Engineer: The target is a DUF192 domain-containing protein from Rheinheimera: MNYLVTALFALSCSVAAVEDIRFDKEWIKVGHLDLEVELALTTEQRARGLMYRDNVENGMLFVYDQARVLSFWMRNTKVPLDIAYIKADWTIEPVQFLYPYDEKGKKSQGPAIGALEMPQGWFKAQGLAAGTKIIRCGSKKCG

The starting minibinder is: PISPTDEEKEALKKIFDKGPKNFEDFKKLFNENKPDIDEDVIAMIKFLFSEPDFDEEEFMDYLKR

Here is the predicted structure of the unmutated complex.
Amino acid sequence: MNYLVTALFALSCSVAAVEDIRFDKEWIKVGHLDLEVELALTTEQRARGLMYRDNVENGMLFVYDQARVLSFWMRNTKVPLDIAYIKADWTIEPVQFLYPYDEKGKKSQGPAIGALEMPQGWFKAQGLAAGTKIIRCGSKKCG
Amino acid sequence: PISPTDEEKEALKKIFDKGPKNFEDFKKLFNENKPDIDEDVIAMIKFLFSEPDFDEEEFMDYLKR
Repeated sequence: MNYLVTALFALSCSVAAVEDIRFDKEWIKVGHLDLEVELALTTEQRARGLMYRDNVENGMLFVYDQARVLSFWMRNTKVPLDIAYIKADWTIEPVQFLYPYDEKGKKSQGPAIGALEMPQGWFKAQGLAAGTKIIRCGSKKCG
Repeated sequence: PISPTDEEKEALKKIFDKGPKNFEDFKKLFNENKPDIDEDVIAMIKFLFSEPDFDEEEFMDYLKR
């Protein structure tokens, strides 16, 4: 019995199956602040989100075509995050905490067209709260 | 990322009770009635099945919560 063959195929399959979603970056303005975030636009990008990350430096903007009540969870997500749900007028709801690995989920208060996830404490450190406006700027700062 | 709503959890419970072994099995069961499940949630299910350590029993427990 050849245990080397068994070990080879098991290890190869595990590593290769998981890592193939790429996220483009985009500049946004959050209140008065310019920042570059990762952008989740496709169903696959939005389903993966920030799962399996060791670190989150840029945050992630999730965008939907139509507003609806959203629920986000922390399945497979070990980095502590805060979430700001985004209303159709591109202002944020009150910031909510997302605890590592918590699958209970946090819901938007009303219909949301997106969400901004940032490292825990980021919004408070910047003095940003409900009603803050978000602008998408594309490949360059809004100026 | 997006998580299932309570209504979506109910629909997913019915599918997972039938014991799909992979995403293709899940899609066949899903297509029988096409319950109202957001496409992001379908993509999440596909992603879970691709994980080598996906624990379907744990996920069923989650769906029952």

What does the site look like?

Analyst: The binder's N-terminal loop runs along target strand residues S71 to W73, while its third helix faces the target helix bearing T43, R46 and R48. Target Y64 and R68 lie nearby. All structures and binding effects here are predicted by computation, not measured.

Engineer: What does P1->Q do at the binder's tip?

Analyst: Predicted affinity falls. Glutamine keeps the backbone hydrogen bond to target W73 and adds bonds to R75, T77 and E117, but loses contact with G49. Proline's compact ring may suit this spot better than a flexible polar chain.

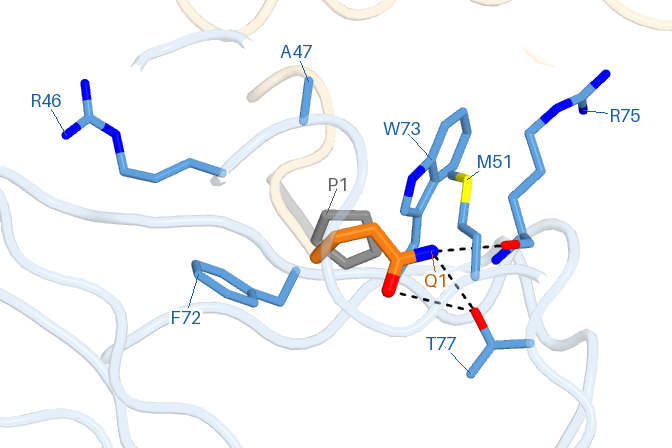
P1->Q near target M51, W73 and T77, with the old side chain gray, the new one orange and target residues blue. In every panel, a dashed line is a polar contact in that particular model; the discussion ignores those that don't recur across predictions.

Engineer: And D40->V + Y62->F, in the third and fourth helices?

Analyst: The pair scores far below the baseline. Valine still touches target T43 and R46, but cannot make aspartate's salt bridge to R46 or hydrogen bond to Y64. Phenylalanine keeps tyrosine's contacts with target W73 and E103. Lost polar bonding is a plausible cause, though neither substitution is isolated.

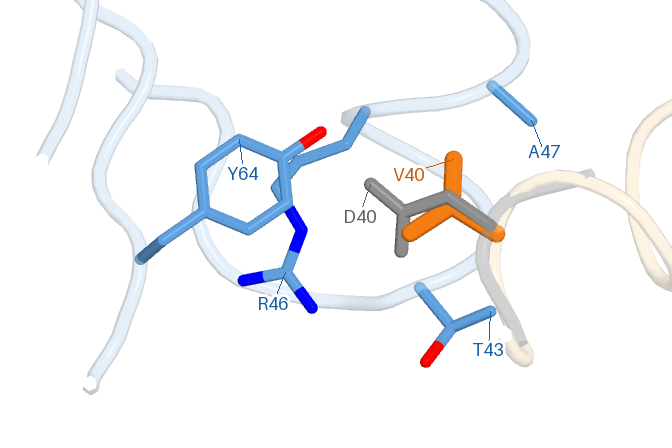
D40->V beside target T43, R46 and Y64.

Engineer: What about P52->K, in a loop?

Analyst: Predicted affinity holds level. Neither residue touches the target consistently, although binder D40 loses its bond to target Y64.

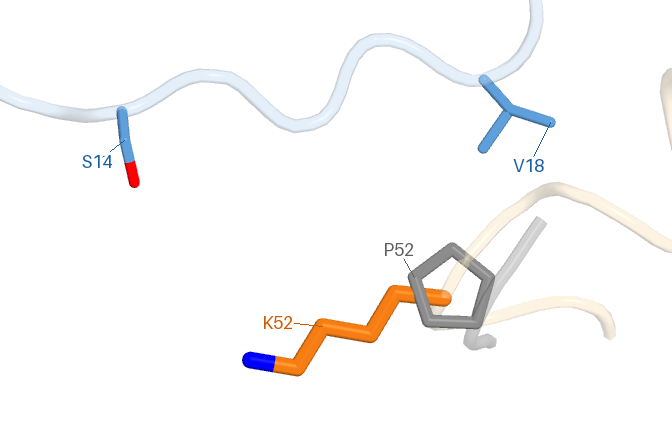
P52->K with target S14 and V18.

Engineer: How does D40->R fare?

Analyst: Predicted affinity falls steeply. Arginine gives up the salt bridge to target R46, instead lying against Y64 and bonding to the Q66 backbone. It also brings positive charge close to target R68, so both its length and its charge probably fit poorly.

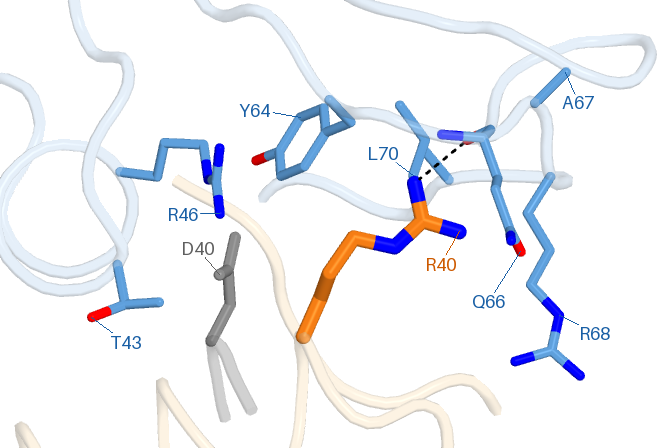
D40->R among target R46, Y64, Q66 and R68.

Engineer: Suppose we combine P1->D + E51->V?

Analyst: That scores about even with the baseline. Aspartate keeps the bond to target W73 and adds one to the L50 backbone, but sheds packing and approaches the like charge of E117. Valine, in a loop, replaces hydrogen bonds to target Y52 and N76 with packing on Y52. Gains and losses may cancel.

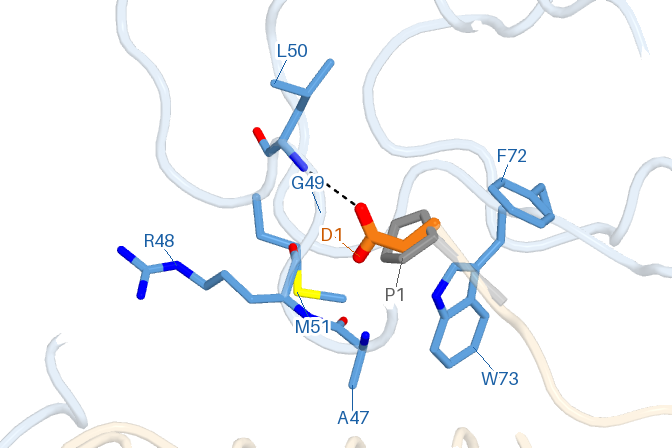
P1->D near target L50, M51 and W73.

Engineer: What follows from I2->V in the N-terminal loop?

Analyst: Predicted affinity is essentially unchanged. The shorter side chain leaves target Y64 for R46, where it also gains a backbone hydrogen bond, and the bond to W73 survives. It looks like an even trade.

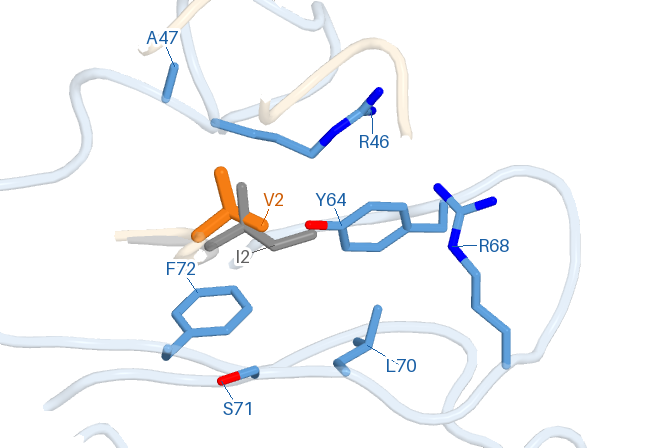
I2->V with target R46, Y64 and F72.

Engineer: And K46->S + R65->Y?

Analyst: The design scores alongside the baseline. Binder position 46, in the third helix, has no stable contact either way, and terminal R65 only grazes target E103, so little is at stake.

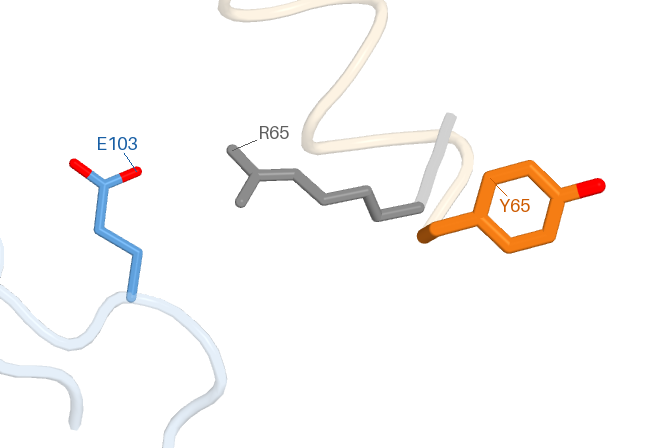
R65->Y near target E103.

Engineer: What about D38->Y, just before the third helix?

Analyst: There is no real change in predicted affinity. The salt bridge to target R68 goes, but the ring rests against Y64 and R68, and binder E39 pairs with target R46, perhaps compensating.

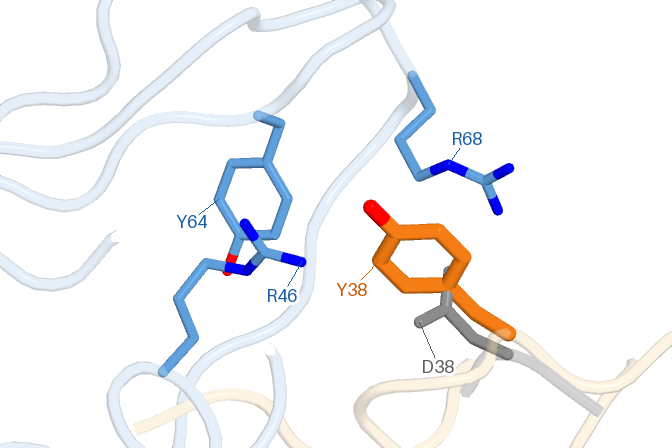
D38->Y beside target R46, Y64 and R68.

Engineer: How does D6->P + D40->S do?

Analyst: Predicted affinity rises, and this pair becomes the baseline. Proline, at the start of the first helix, meets target K107 where aspartate had no lasting contact. Serine trades the salt bridge for hydrogen bonds to target R46 and the T43 backbone. Binder I2 also gains a backbone bond to target R46 and packing on L70 and F72. A small polar residue may let the binder settle better, but this trial cannot divide the credit.

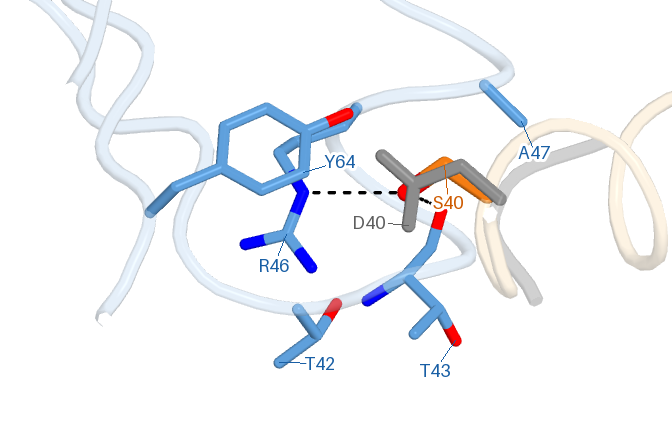
D40->S beside target T43, R46 and Y64.

Engineer: From there, what does I2->H + M44->Y give?

Analyst: It scores far below the new baseline. Histidine loses isoleucine's backbone bonds to target R46 and W73 and only brushes the strand. Tyrosine, in the third helix, extends methionine's contact with target W73 to M51, R75 and N76, but the binder shifts position. Either ring might be displacing it.

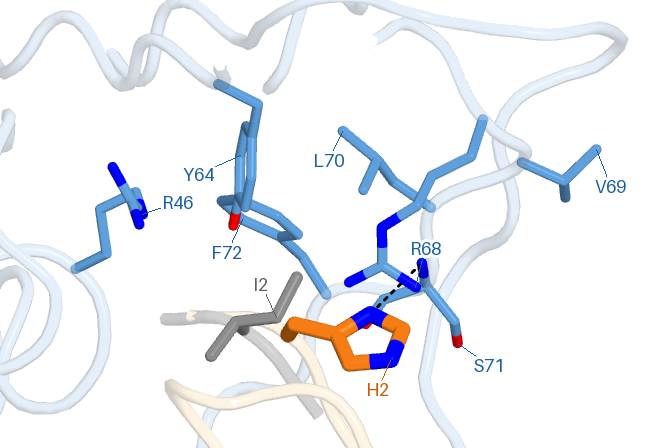
I2->H near target R46, L70 and F72.

Engineer: And E8->S + F47->Y, in the first and third helices?

Analyst: A large fall in predicted affinity follows. Serine loses the salt bridge to target R68. Tyrosine abandons phenylalanine's packing on target I21, E44, A47 and R48 for V18 and Y52, hydrogen-bonding to the latter. Either loss could be responsible.

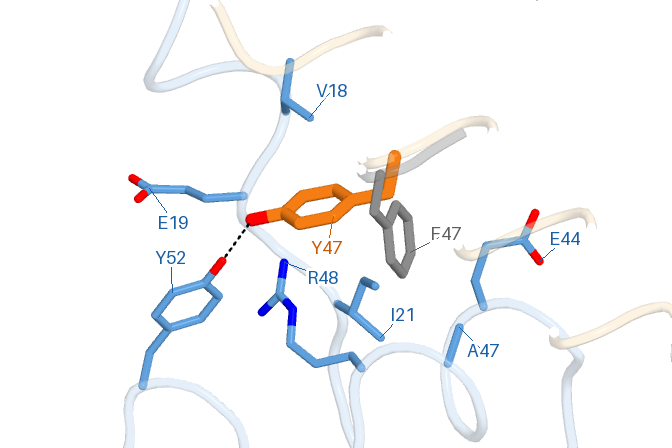
F47->Y among target V18, I21, R48 and Y52.

Engineer: What happens with D36->W, in a loop?

Analyst: It scores below the baseline. Aspartate forms a salt bridge with target R68, which tryptophan hardly reaches. Binder D38 takes up a bridge to R68 but loses its bond to target Y64, apparently a poor exchange.

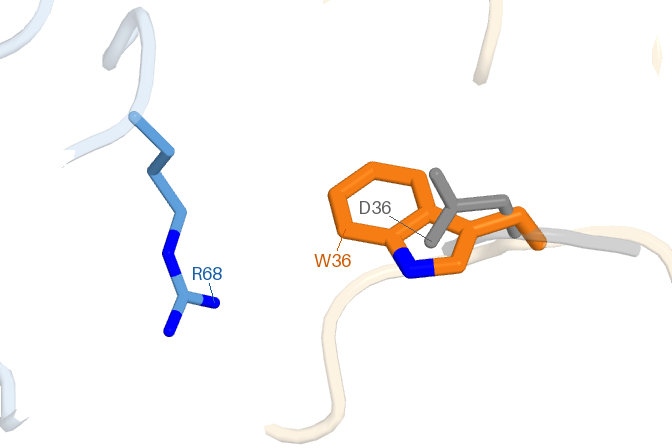
D36->W beside target R68.

Engineer: What about P1->M + P4->S?

Analyst: Predicted affinity falls sharply, and no reliable binding pose emerges. In the baseline, P1 nestles against target A47, R48, M51 and W73, while P4 skims S71. Removing both prolines may loosen the loop, but there are no trustworthy new contacts to check that against.

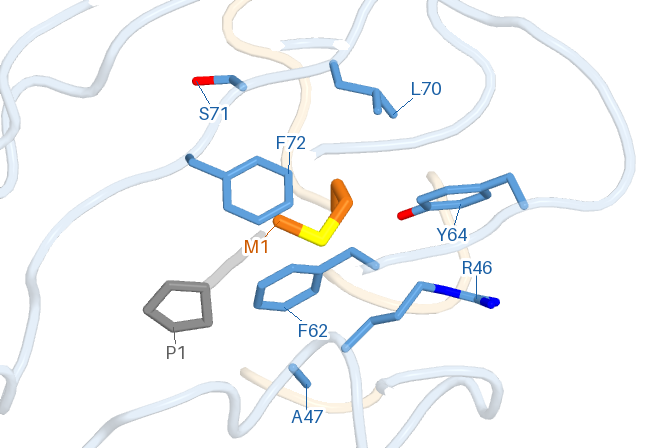
P1->M laid onto the earlier design's pose, with target R46, A47 and F72.

Engineer: How about I2->V + D38->S?

Analyst: Together they score well below the baseline, a large drop. Valine keeps both backbone bonds but leaves target L70 and F72. Serine loses aspartate's hydrogen bond and packing with target Y64, and binder S40 lets go of target T43. The grip seems to loosen in both places.

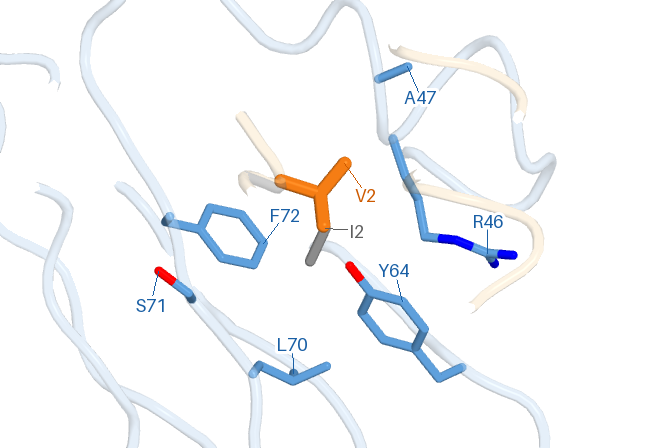
I2->V with target A47, L70 and F72.

Engineer: And P1->G + S40->D?

Analyst: Predicted affinity falls. Glycine keeps the backbone bond to target W73 but none of proline's packing. Aspartate regains the salt bridge to target R46 while losing T43. The binder shifts, and its I2 comes off target L70 and F72. Either substitution could contribute.

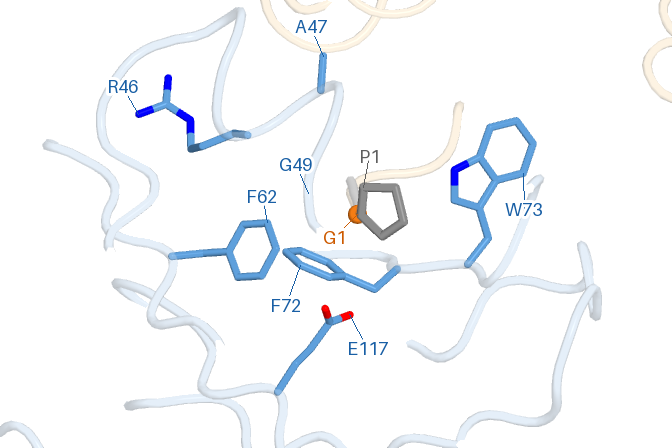
P1->G near target A47, G49 and W73.

Engineer: What does I2->V do alone on this baseline?

Analyst: It scores above the baseline and is carried forward. Valine keeps the backbone bonds to target R46 and W73 and packs against R46 and F72, while dropping A47 and L70. These contacts do not explain the gain. The substitution is neutral in the starting design, so context matters, and its success here implicates D38->S in the earlier pair.

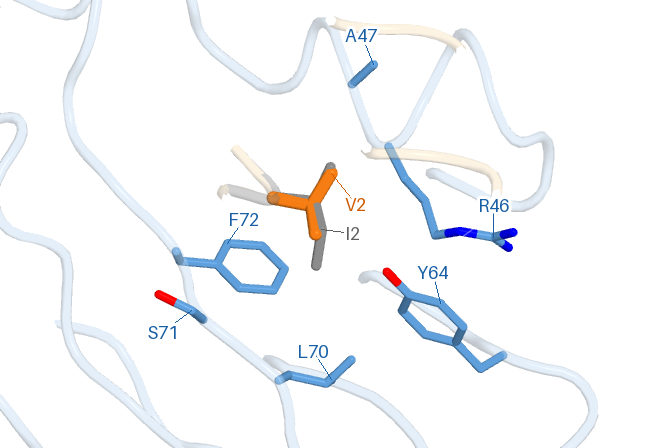
I2->V beside target R46, L70 and F72.

Engineer: And S40->D by itself?

Analyst: Predicted affinity falls a long way. Aspartate bonds to target R46 and Y64 but loses serine's hold on T43. Binder P6 leaves target K107, and binder E8 and D36 lose their bridges to target R68, although D38 gains one. This isolates serine's value, which probably lies in how it seats the whole interface.

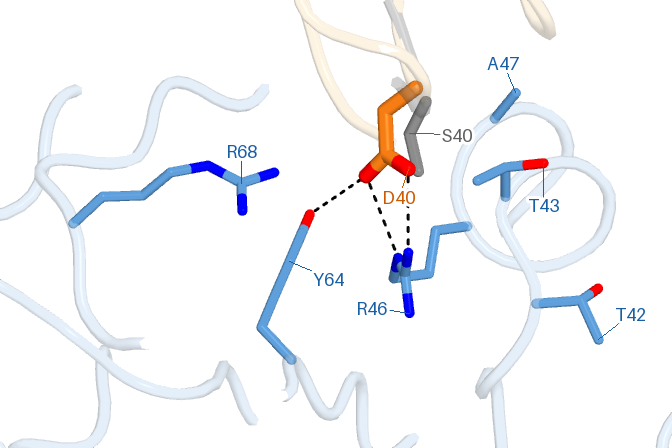
S40->D among target T43, R46, Y64 and R68.

Engineer: Which design comes out best overall?

Analyst: The one carrying I2->V + D6->P + D40->S. It scores far above the start, with a confidently predicted interface: PVSPTPEEKEALKKIFDKGPKNFEDFKKLFNENKPDIDESVIAMIKFLFSEPDFDEEEFMDYLKR

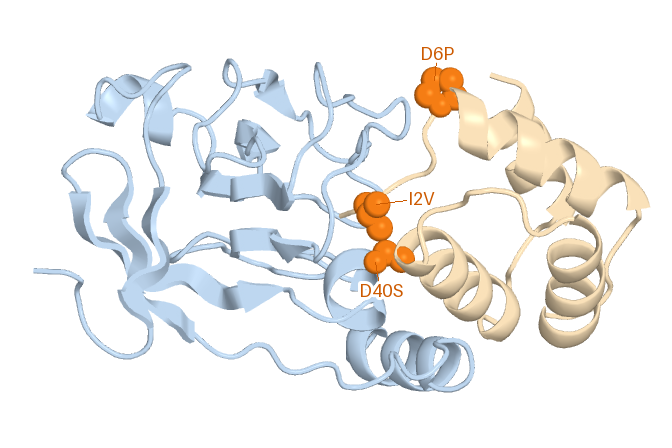
The final complex, with the target pale blue, the binder pale orange and side chains that differ from the start as orange spheres.

Engineer: So what does this target want from a binder?

Analyst: The predictions favor an N-terminal loop whose backbone bonds to target R46 and S71 to W73, with proline at binder position 1, a small branched residue at 2 and serine at 3. At binder position 40 they favor serine, small and able to bond with target T43 and R46, over aspartate or arginine.

They also favor acidic binder residues: D36, and possibly E8, toward target R68, and D38 toward target Y64. Binder M44 and Y62 cover target W73, F47 packs on the target helix and P6 touches target K107, though their individual worth is unresolved.

The predictions argue against glutamine at binder position 1, tryptophan at 36 and serine at 38. Removing both P1 and P4, or placing rings at both 2 and 44, also scores poorly. An extra hydrogen bond or salt bridge does not ensure higher predicted affinity when other contacts are lost with it.